The site on this bacterial HigA family addiction module antidote protein posed a problem of mixed chemistry. Its helices presented aliphatic and aromatic side chains alongside glutamates and amides, with the loop at the N-terminus nearby. A nanobody binding there would have to cover the nonpolar surface without stranding polar groups away from both water and hydrogen-bond partners. All structures and binding outcomes described here came from a structure prediction model, and none was measured experimentally.

Target sequence: MFRRAVHPGEILQGELAELDVTPTEFARQVDVPPNRVSQIIAGKRSVTSDTALRFGHWFGVDPQFWLNLQAQFDLAAAEESVGAAVRALPTAPNLS

Starting nanobody sequence: QVQLQESGGGLVQAGGSLRLSCAASGRTSDIFIMGWYRQAPGKERELVATIILRATAYYADSVRGRFTIARDNAKNTVYLQMNSLNPEDTAVYYCNAATLGSRPGGFDEYWGQGTQVTVSS

In silico complex, binder last:
Amino acid sequence: MFRRAVHPGEILQGELAELDVTPTEFARQVDVPPNRVSQIIAGKRSVTSDTALRFGHWFGVDPQFWLNLQAQFDLAAAEESVGAAVRALPTAPNLS
Amino acid sequence: QVQLQESGGGLVQAGGSLRLSCAASGRTSDIFIMGWYRQAPGKERELVATIILRATAYYADSVRGRFTIARDNAKNTVYLQMNSLNPEDTAVYYCNAATLGSRPGGFDEYWGQGTQVTVSS
Repeated sequence: MFRRAVHPGEILQGELAELDVTPTEFARQVDVPPNRVSQIIAGKRSVTSDTALRFGHWFGVDPQFWLNLQAQFDLAAAEESVGAAVRALPTAPNLS
Repeated sequence: QVQLQESGGGLVQAGGSLRLSCAASGRTSDIFIMGWYRQAPGKERELVATIILRATAYYADSVRGRFTIARDNAKNTVYLQMNSLNPEDTAVYYCNAATLGSRPGGFDEYWGQGTQVTVSS
């Protein structure tokens, strides 16, 4: 599906560019501060449930699409950061 | 369930062009990601191009500038325009689609059967 984990902001940026809509105008249309949109595009801010509803409505797509992208990105980042340390931790005993 | 059917493969001389098509059927309203992979004999399957939503596209470095992916969302069809083909592009090309998954935070992937592209020198 993806060669690497993709932040939702990359998808947002690409879709807005295709539609020739600036991030500032998009922010106005979805009723959020322009800084929120710019930070999401830069990959510095997560898409939350409120934001996913606004993006989903504007684009006409299921809001869960945005949350699923964010979840995959967050897990990939955590794996890179703490994955080896976590894998060294114990697992639950076999309780079957 | 989503079914994918590739078409447009074949034999072409080096320097030539082909256009691949992949039509999706079934529950197509939930397809957010479509793409093309290829596998040459003895090699691993590799991503060629992917398109997300309407227009956001990614390409393998080996095809950038020569291949173009496009999507007709009304028909749930994705196209791969392949220009300036060379023998190293010879492979089976597979269509791929992703929908929201049954697991939270995930996507379910579907694959076509593949179409052969052969580039002769």

Residues were numbered sequentially along each chain, without an antibody numbering scheme. In the starting complex, the binder's CDR2 lay against target Ile11, Glu15 and Phe65, CDR1 touched Val61 and Phe65, and CDR3 covered the stretch from Asp62 to Gln72. Framework and CDR residues also met the target's N-terminus. Each variant carried mutations of the binder and was compared with the incumbent, the best design up to that point, which was initially the starting sequence.

R54T/L100F made predicted binding much weaker. In CDR2, Thr54 kept the backbone hydrogen bond that Arg54 had made to target Glu15 and added another. In CDR3, Leu100 had packed against target Asp62, Gln64, Phe65 and Asn68, whereas Phe100 left the first two and reached Leu69 and Gln72. The pose shifted and framework contacts with target Met1 and Arg3 were lost, possibly because the ring did not fit the leucine's space.

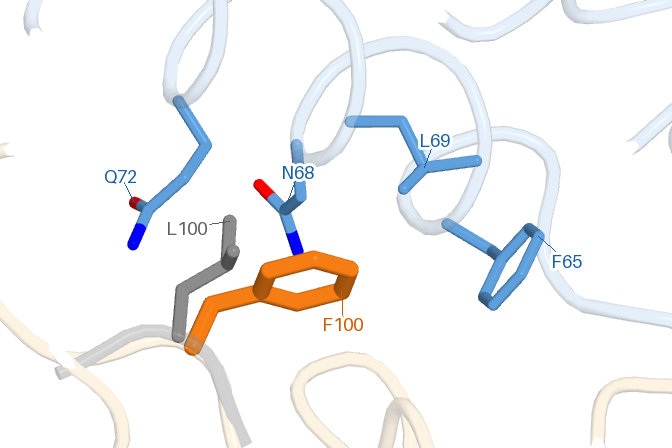
L100F beside target Phe65, Asn68, Leu69 and Gln72, with the old binder laid onto the new pose, the old side chain gray, the new one orange and target residues blue. Only one of the repeated predictions is pictured each time, with dashes for its possible hydrogen bonds; a bond that most other predictions lack is treated as absent in the text.

With R54N/T56K, computed binding fell sharply, and the model could not place the binder with confidence. The binder's Thr56 had packed against target Ile11 and Gly14 while hydrogen bonding to Ile11 and Glu15. A long lysine may have been unable to reproduce that compact arrangement, despite the acidic surroundings, but there were no reliable new contacts to inspect.

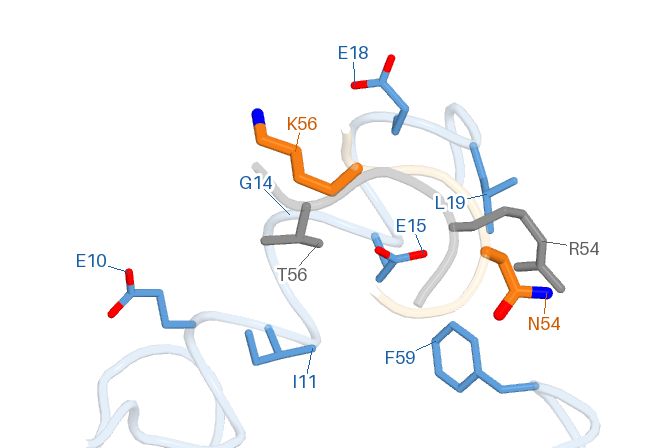
R54N/T56K with target Glu10, Ile11, Gly14, Glu15 and Glu18.

The CDR3 variant G106T/F107W increased predicted affinity and became the incumbent. Thr106 retained the glycine's backbone hydrogen bond to target Asn68. Trp107, like the phenylalanine, packed against target Met1, Phe65, Asn68 and Leu69, but it also reached Phe2 and hydrogen bonded to Gln72. An indole offers a broad nonpolar face and an NH donor, which plausibly suited this mixed surface, although the two mutations were not separated.

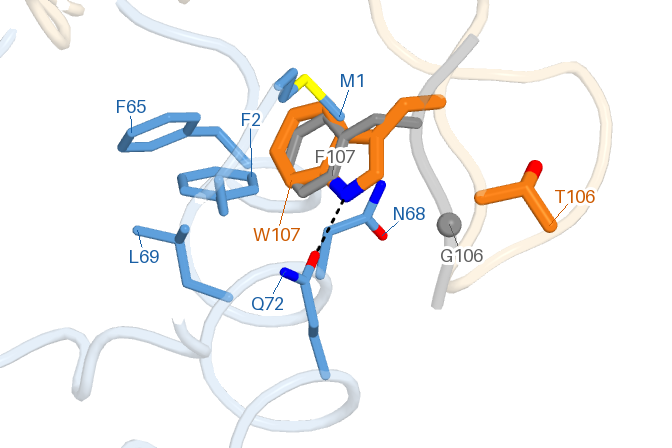
G106T/F107W with target Met1, Phe2, Phe65, Asn68, Leu69 and Gln72.

Predicted binding was stronger with F32I/I52V, and both mutations were carried forward. The smaller side chains kept their predecessors' partners: target Val61 and Phe65 for Ile32 in CDR1, and Phe2, Ile11 and Phe65 for Val52 in CDR2. Elsewhere, binder Leu47 and Thr50 gained contacts with the target's N-terminus, while Trp107 lost Leu69. The benefit may have come from this resettling.

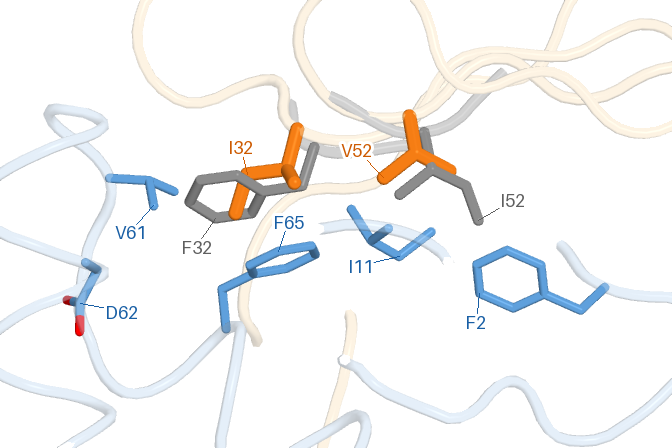
F32I/I52V with target Phe2, Ile11, Val61, Asp62 and Phe65.

R54H/Y58V brought a large decrease in predicted affinity. His54 preserved the backbone bond to target Glu15 and touched Phe59. The binder's Tyr58 had covered target Phe2, Val6 and Ile11 and hydrogen bonded to Glu10, whereas Val58 made no lasting contact, and the pose shifted. Loss of both the ring and its hydroxyl was a likely contributor.

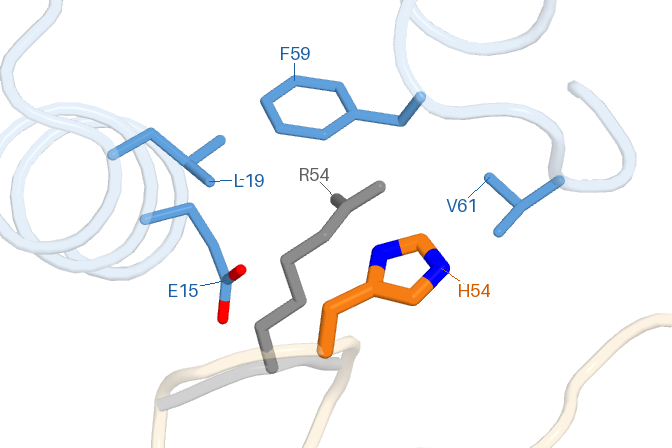
R54H with target Glu15, Leu19, Phe59 and Val61.

Computed binding also went down steeply for L100H/T106H. Where Leu100 had packed against target Asp62, Gln64 and Phe65, His100 reached only Asp62. His106 kept the backbone bond to target Asn68, but binder Ile32 and Leu53 both lost Val61. A polar imidazole was probably a poor substitute for leucine beside the target's Phe65 ring.

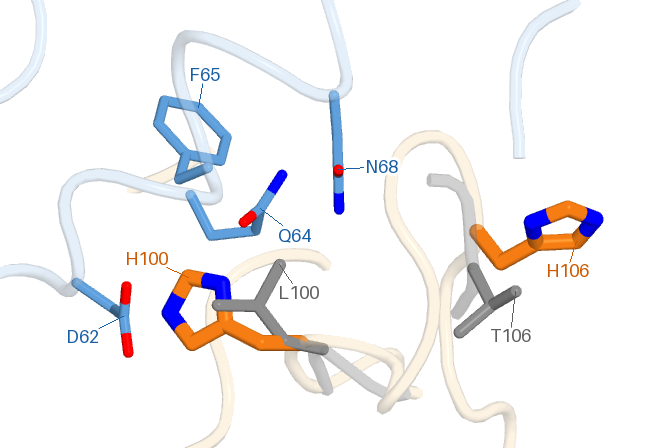
L100H/T106H with target Asp62, Gln64, Phe65 and Asn68.

L53Q/Y59K, in CDR2, gave much weaker predicted binding and no dependable model of the complex. The binder's Leu53 had sat among target Ile11, Glu15, Val61, Phe65 and Trp66, while its Tyr59 had only grazed Arg3. Putting an amide into that largely nonpolar cluster seemed the likelier cause, though the added lysine could not be excluded.

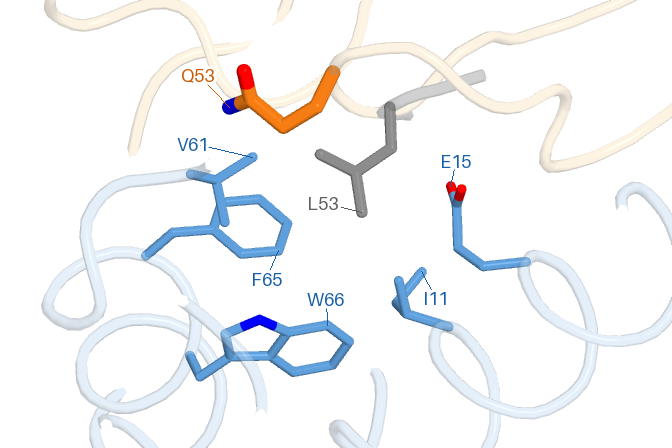
L53Q with target Ile11, Glu15, Val61, Phe65 and Trp66.

I32F/G105V left predicted affinity about the same, so the incumbent stayed. Phe32 touched target Val61 and Phe65, as the isoleucine had. In CDR3, Val105 exchanged the glycine's backbone hydrogen bond to target Asn68 for packing against Ala71 and Gln72, while binder Leu100 lost Phe65. These gains and losses may have offset one another.

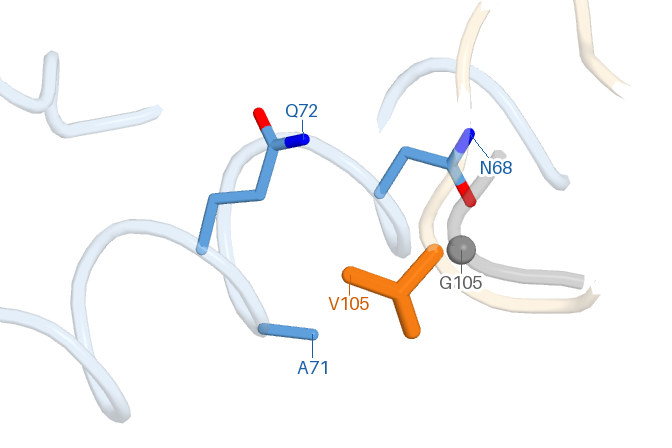
G105V with target Asn68, Ala71 and Gln72.

With I32Y/V52Y, computed binding went up, and this variant replaced the incumbent. Tyr32 kept target Val61 and Phe65, and added packing and a hydrogen bond to the backbone of Asp62. Tyr52 retained target Ile11 and Phe65, gave up Phe2, and extended to Val6 and Leu69. The target's N-terminus changed partners, with Met1 now bonding backbone to backbone with binder Leu47. The larger rings plausibly covered the nonpolar surface more completely.

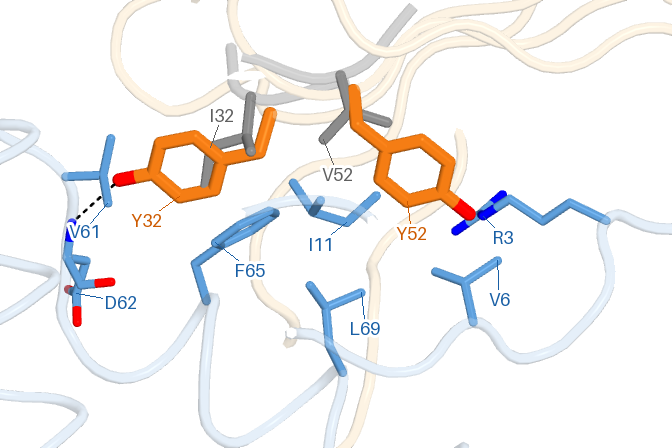
I32Y/V52Y with target Arg3, Val6, Ile11, Val61, Asp62, Phe65 and Leu69.

Predicted affinity decreased greatly with Y52R/T56G, and the binder adopted a different pose. Arg52 abandoned the tyrosine's nonpolar partners and formed salt bridges with target Glu15 and Glu18. Gly56 lost the threonine's packing and hydrogen bonds and merely brushed target Glu18. Charge pairing apparently could not make up for the interactions surrendered.

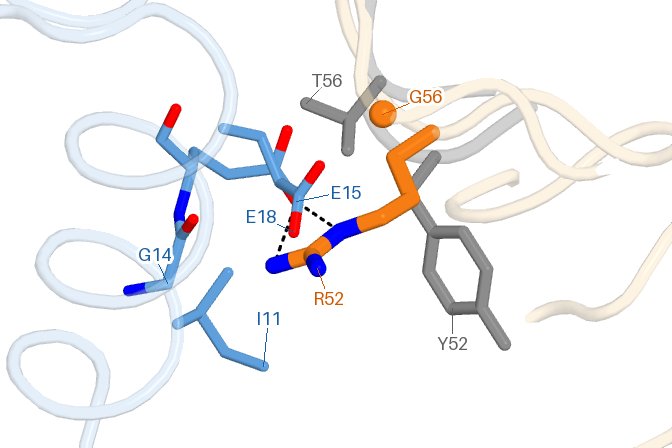
Y52R/T56G with target Ile11, Gly14, Glu15 and Glu18, the old binder laid onto the new pose.

For L53F/R54F, predicted binding was far weaker. Leu53 had contacted target Ile11, Glu15, Phe65 and Trp66, but Phe53 kept only Glu15 and lay instead against Phe59 and Val61. Phe54 lost the arginine's backbone bond to target Glu15 and its packing against Glu18. Hydrophobicity alone thus seemed insufficient here, and the leucine's shape may have mattered.

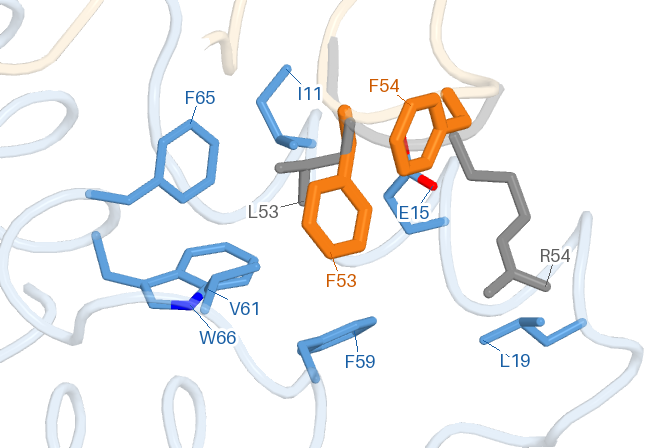
L53F/R54F with target Ile11, Glu15, Phe59, Val61, Phe65 and Trp66.

R54S/T56Y lowered computed binding. Ser54 hydrogen bonded to target Glu15 but no longer packed against Glu18. Tyr56 reached target Arg4, Val6 and Glu10, while losing Gly14 and keeping only its own backbone's bond to Glu15. Binder Tyr58 simultaneously lost target Glu10 and Ile11, suggesting that the new ring had displaced a neighbor from surface that was already covered.

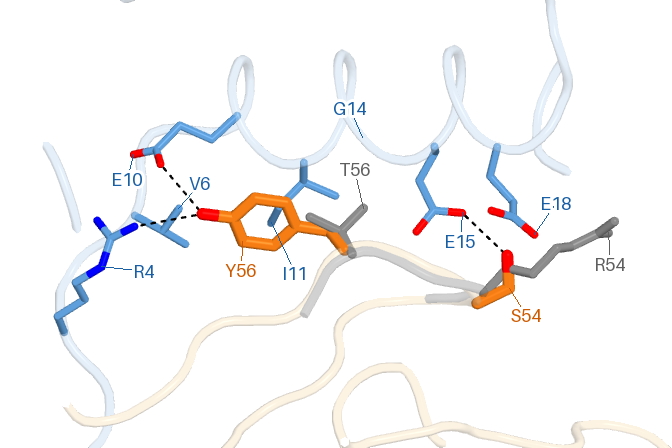
R54S/T56Y with target Arg4, Val6, Glu10, Ile11, Gly14, Glu15 and Glu18.

Y32V/Y52I decreased predicted affinity. Val32 retained only target Phe65, and Ile52 returned to Phe2 at the expense of Val6 and Leu69. The backbone bond between binder Leu47 and target Met1 disappeared. Much of what had arrived with the two tyrosines was therefore undone, which probably accounted for the decline.

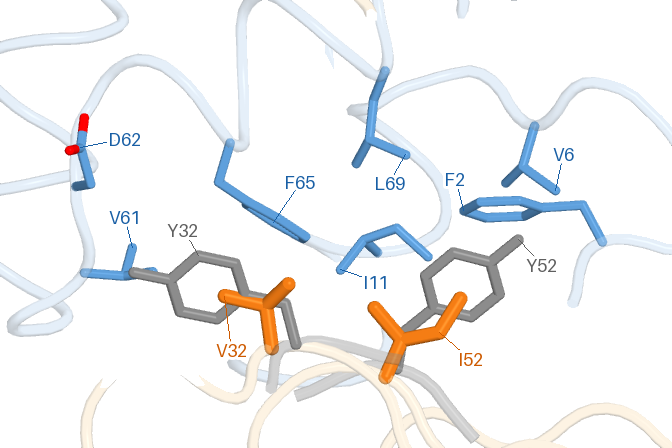
Y32V/Y52I with target Phe2, Val6, Ile11, Val61, Asp62, Phe65 and Leu69.

Computed binding was essentially unchanged by Y32D/G105W, which was not adopted. Asp32 lost the tyrosine's contacts with target Val61 and Asp62, keeping Phe65. Trp105 packed against target Leu67 and Ala71 and preserved the glycine's backbone bond to Gln72, though not that to Asn68. Either the new packing compensated, or Tyr32 had contributed less than its contacts implied.

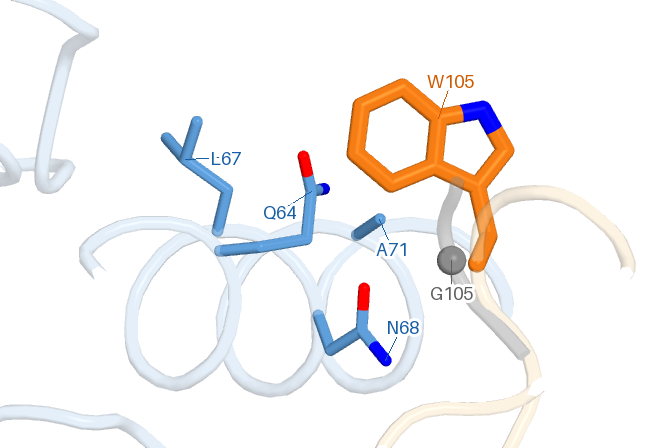
G105W with target Gln64, Leu67, Asn68 and Ala71.

Y32T/A55T likewise held predicted affinity roughly level, and the incumbent was retained. Thr32 touched only target Phe65. In CDR2, Thr55 kept the alanine's backbone bond to target Glu15 and its contact with Glu18, and added packing against Glu15. This supported the inference that binder position 32 was permissive, and that Tyr52 was the more important of the two introduced tyrosines.

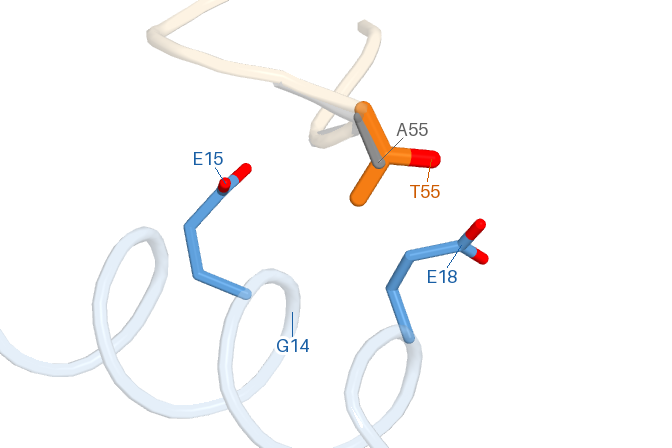
A55T with target Gly14, Glu15 and Glu18.

Y52L/L100P sent computed binding far down. Leu52 contacted target Phe2, Ile11 and Phe65 but did not reach Val6 or Leu69. Pro100 kept only target Gln64, losing the leucine's contacts with Asp62 and Phe65. Reduced nonpolar coverage at both positions was a plausible cause, and proline may also have constrained CDR3.

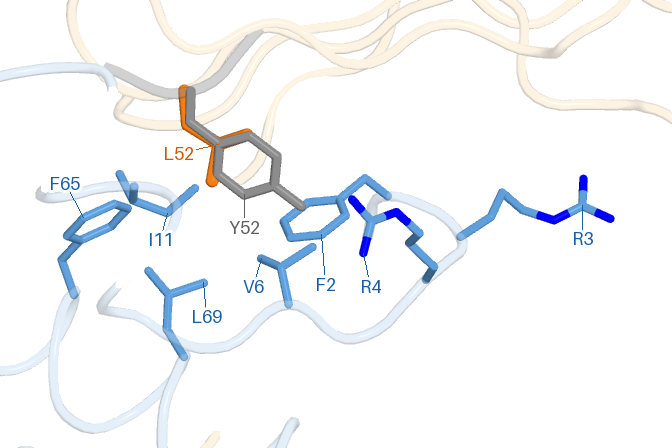
Y52L with target Phe2, Arg3, Val6, Ile11, Phe65 and Leu69.

Predicted binding was about as strong with Y32F/T106S as with the incumbent, which remained in place. Phe32 packed against target Val61 and Phe65 but lost Asp62, while Ser106 maintained the backbone bond to Asn68. Neither the tyrosine's hydroxyl nor the threonine's methyl group appeared to be essential.

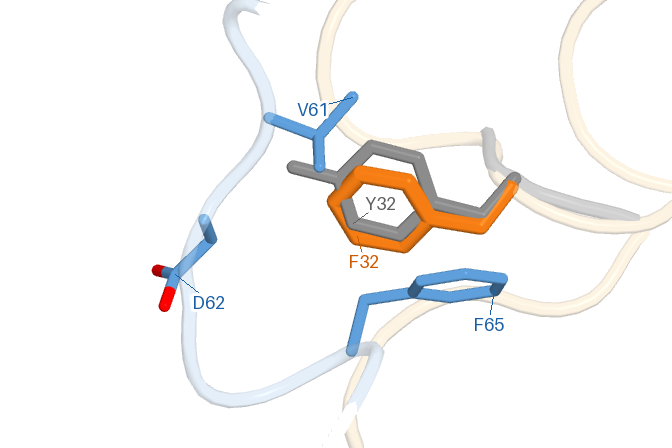
Y32F with target Val61, Asp62 and Phe65.

The best design overall was the one produced by I32Y/V52Y, which differed from the start by F32Y/I52Y/G106T/F107W. Its predicted binding was much stronger than that of the starting nanobody, and its interface was modelled with confidence.

Final nanobody sequence: QVQLQESGGGLVQAGGSLRLSCAASGRTSDIYIMGWYRQAPGKERELVATIYLRATAYYADSVRGRFTIARDNAKNTVYLQMNSLNPEDTAVYYCNAATLGSRPGTWDEYWGQGTQVTVSS

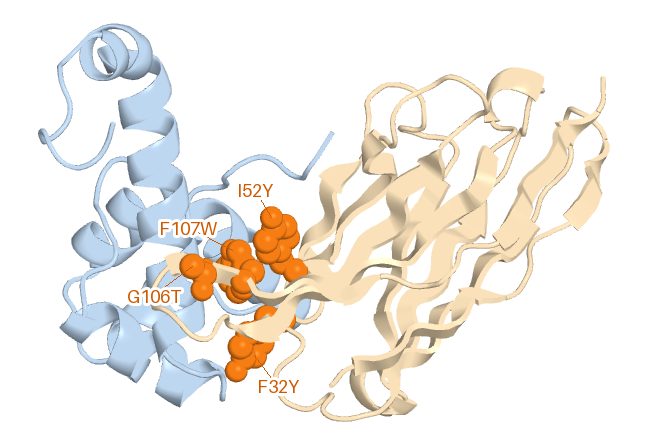
The whole final complex, with the target pale blue, the binder pale orange and side chains that differ from the start shown as orange spheres.

Because every mutation came with a partner, preferences at single positions remained inferences. The predictions favored close nonpolar coverage of the target surface around Ile11 and Phe65. On the binder, this meant a tyrosine at position 52 reaching target Val6 and Leu69, leucines at 53 and 100, and a tryptophan at 107 that could both pack and hydrogen bond to Gln72. At the acidic edge, they favored a compact threonine at 56 bonded to target Glu15 and a tyrosine at 58 bonded to Glu10. Binder Arg54 was best kept, since every variant replacing it had weaker predicted binding, although it formed no salt bridge.

Binder positions 32 and 105 accepted varied side chains, and 55 and 106 accepted small ones, with backbone hydrogen bonds prominent at the last three. The predictions disfavored variants that put polar residues, phenylalanine or proline in place of the two leucines, changed the size of Thr56, removed the ring of Tyr58, or traded nonpolar packing at position 52 for salt bridges to the target's glutamates.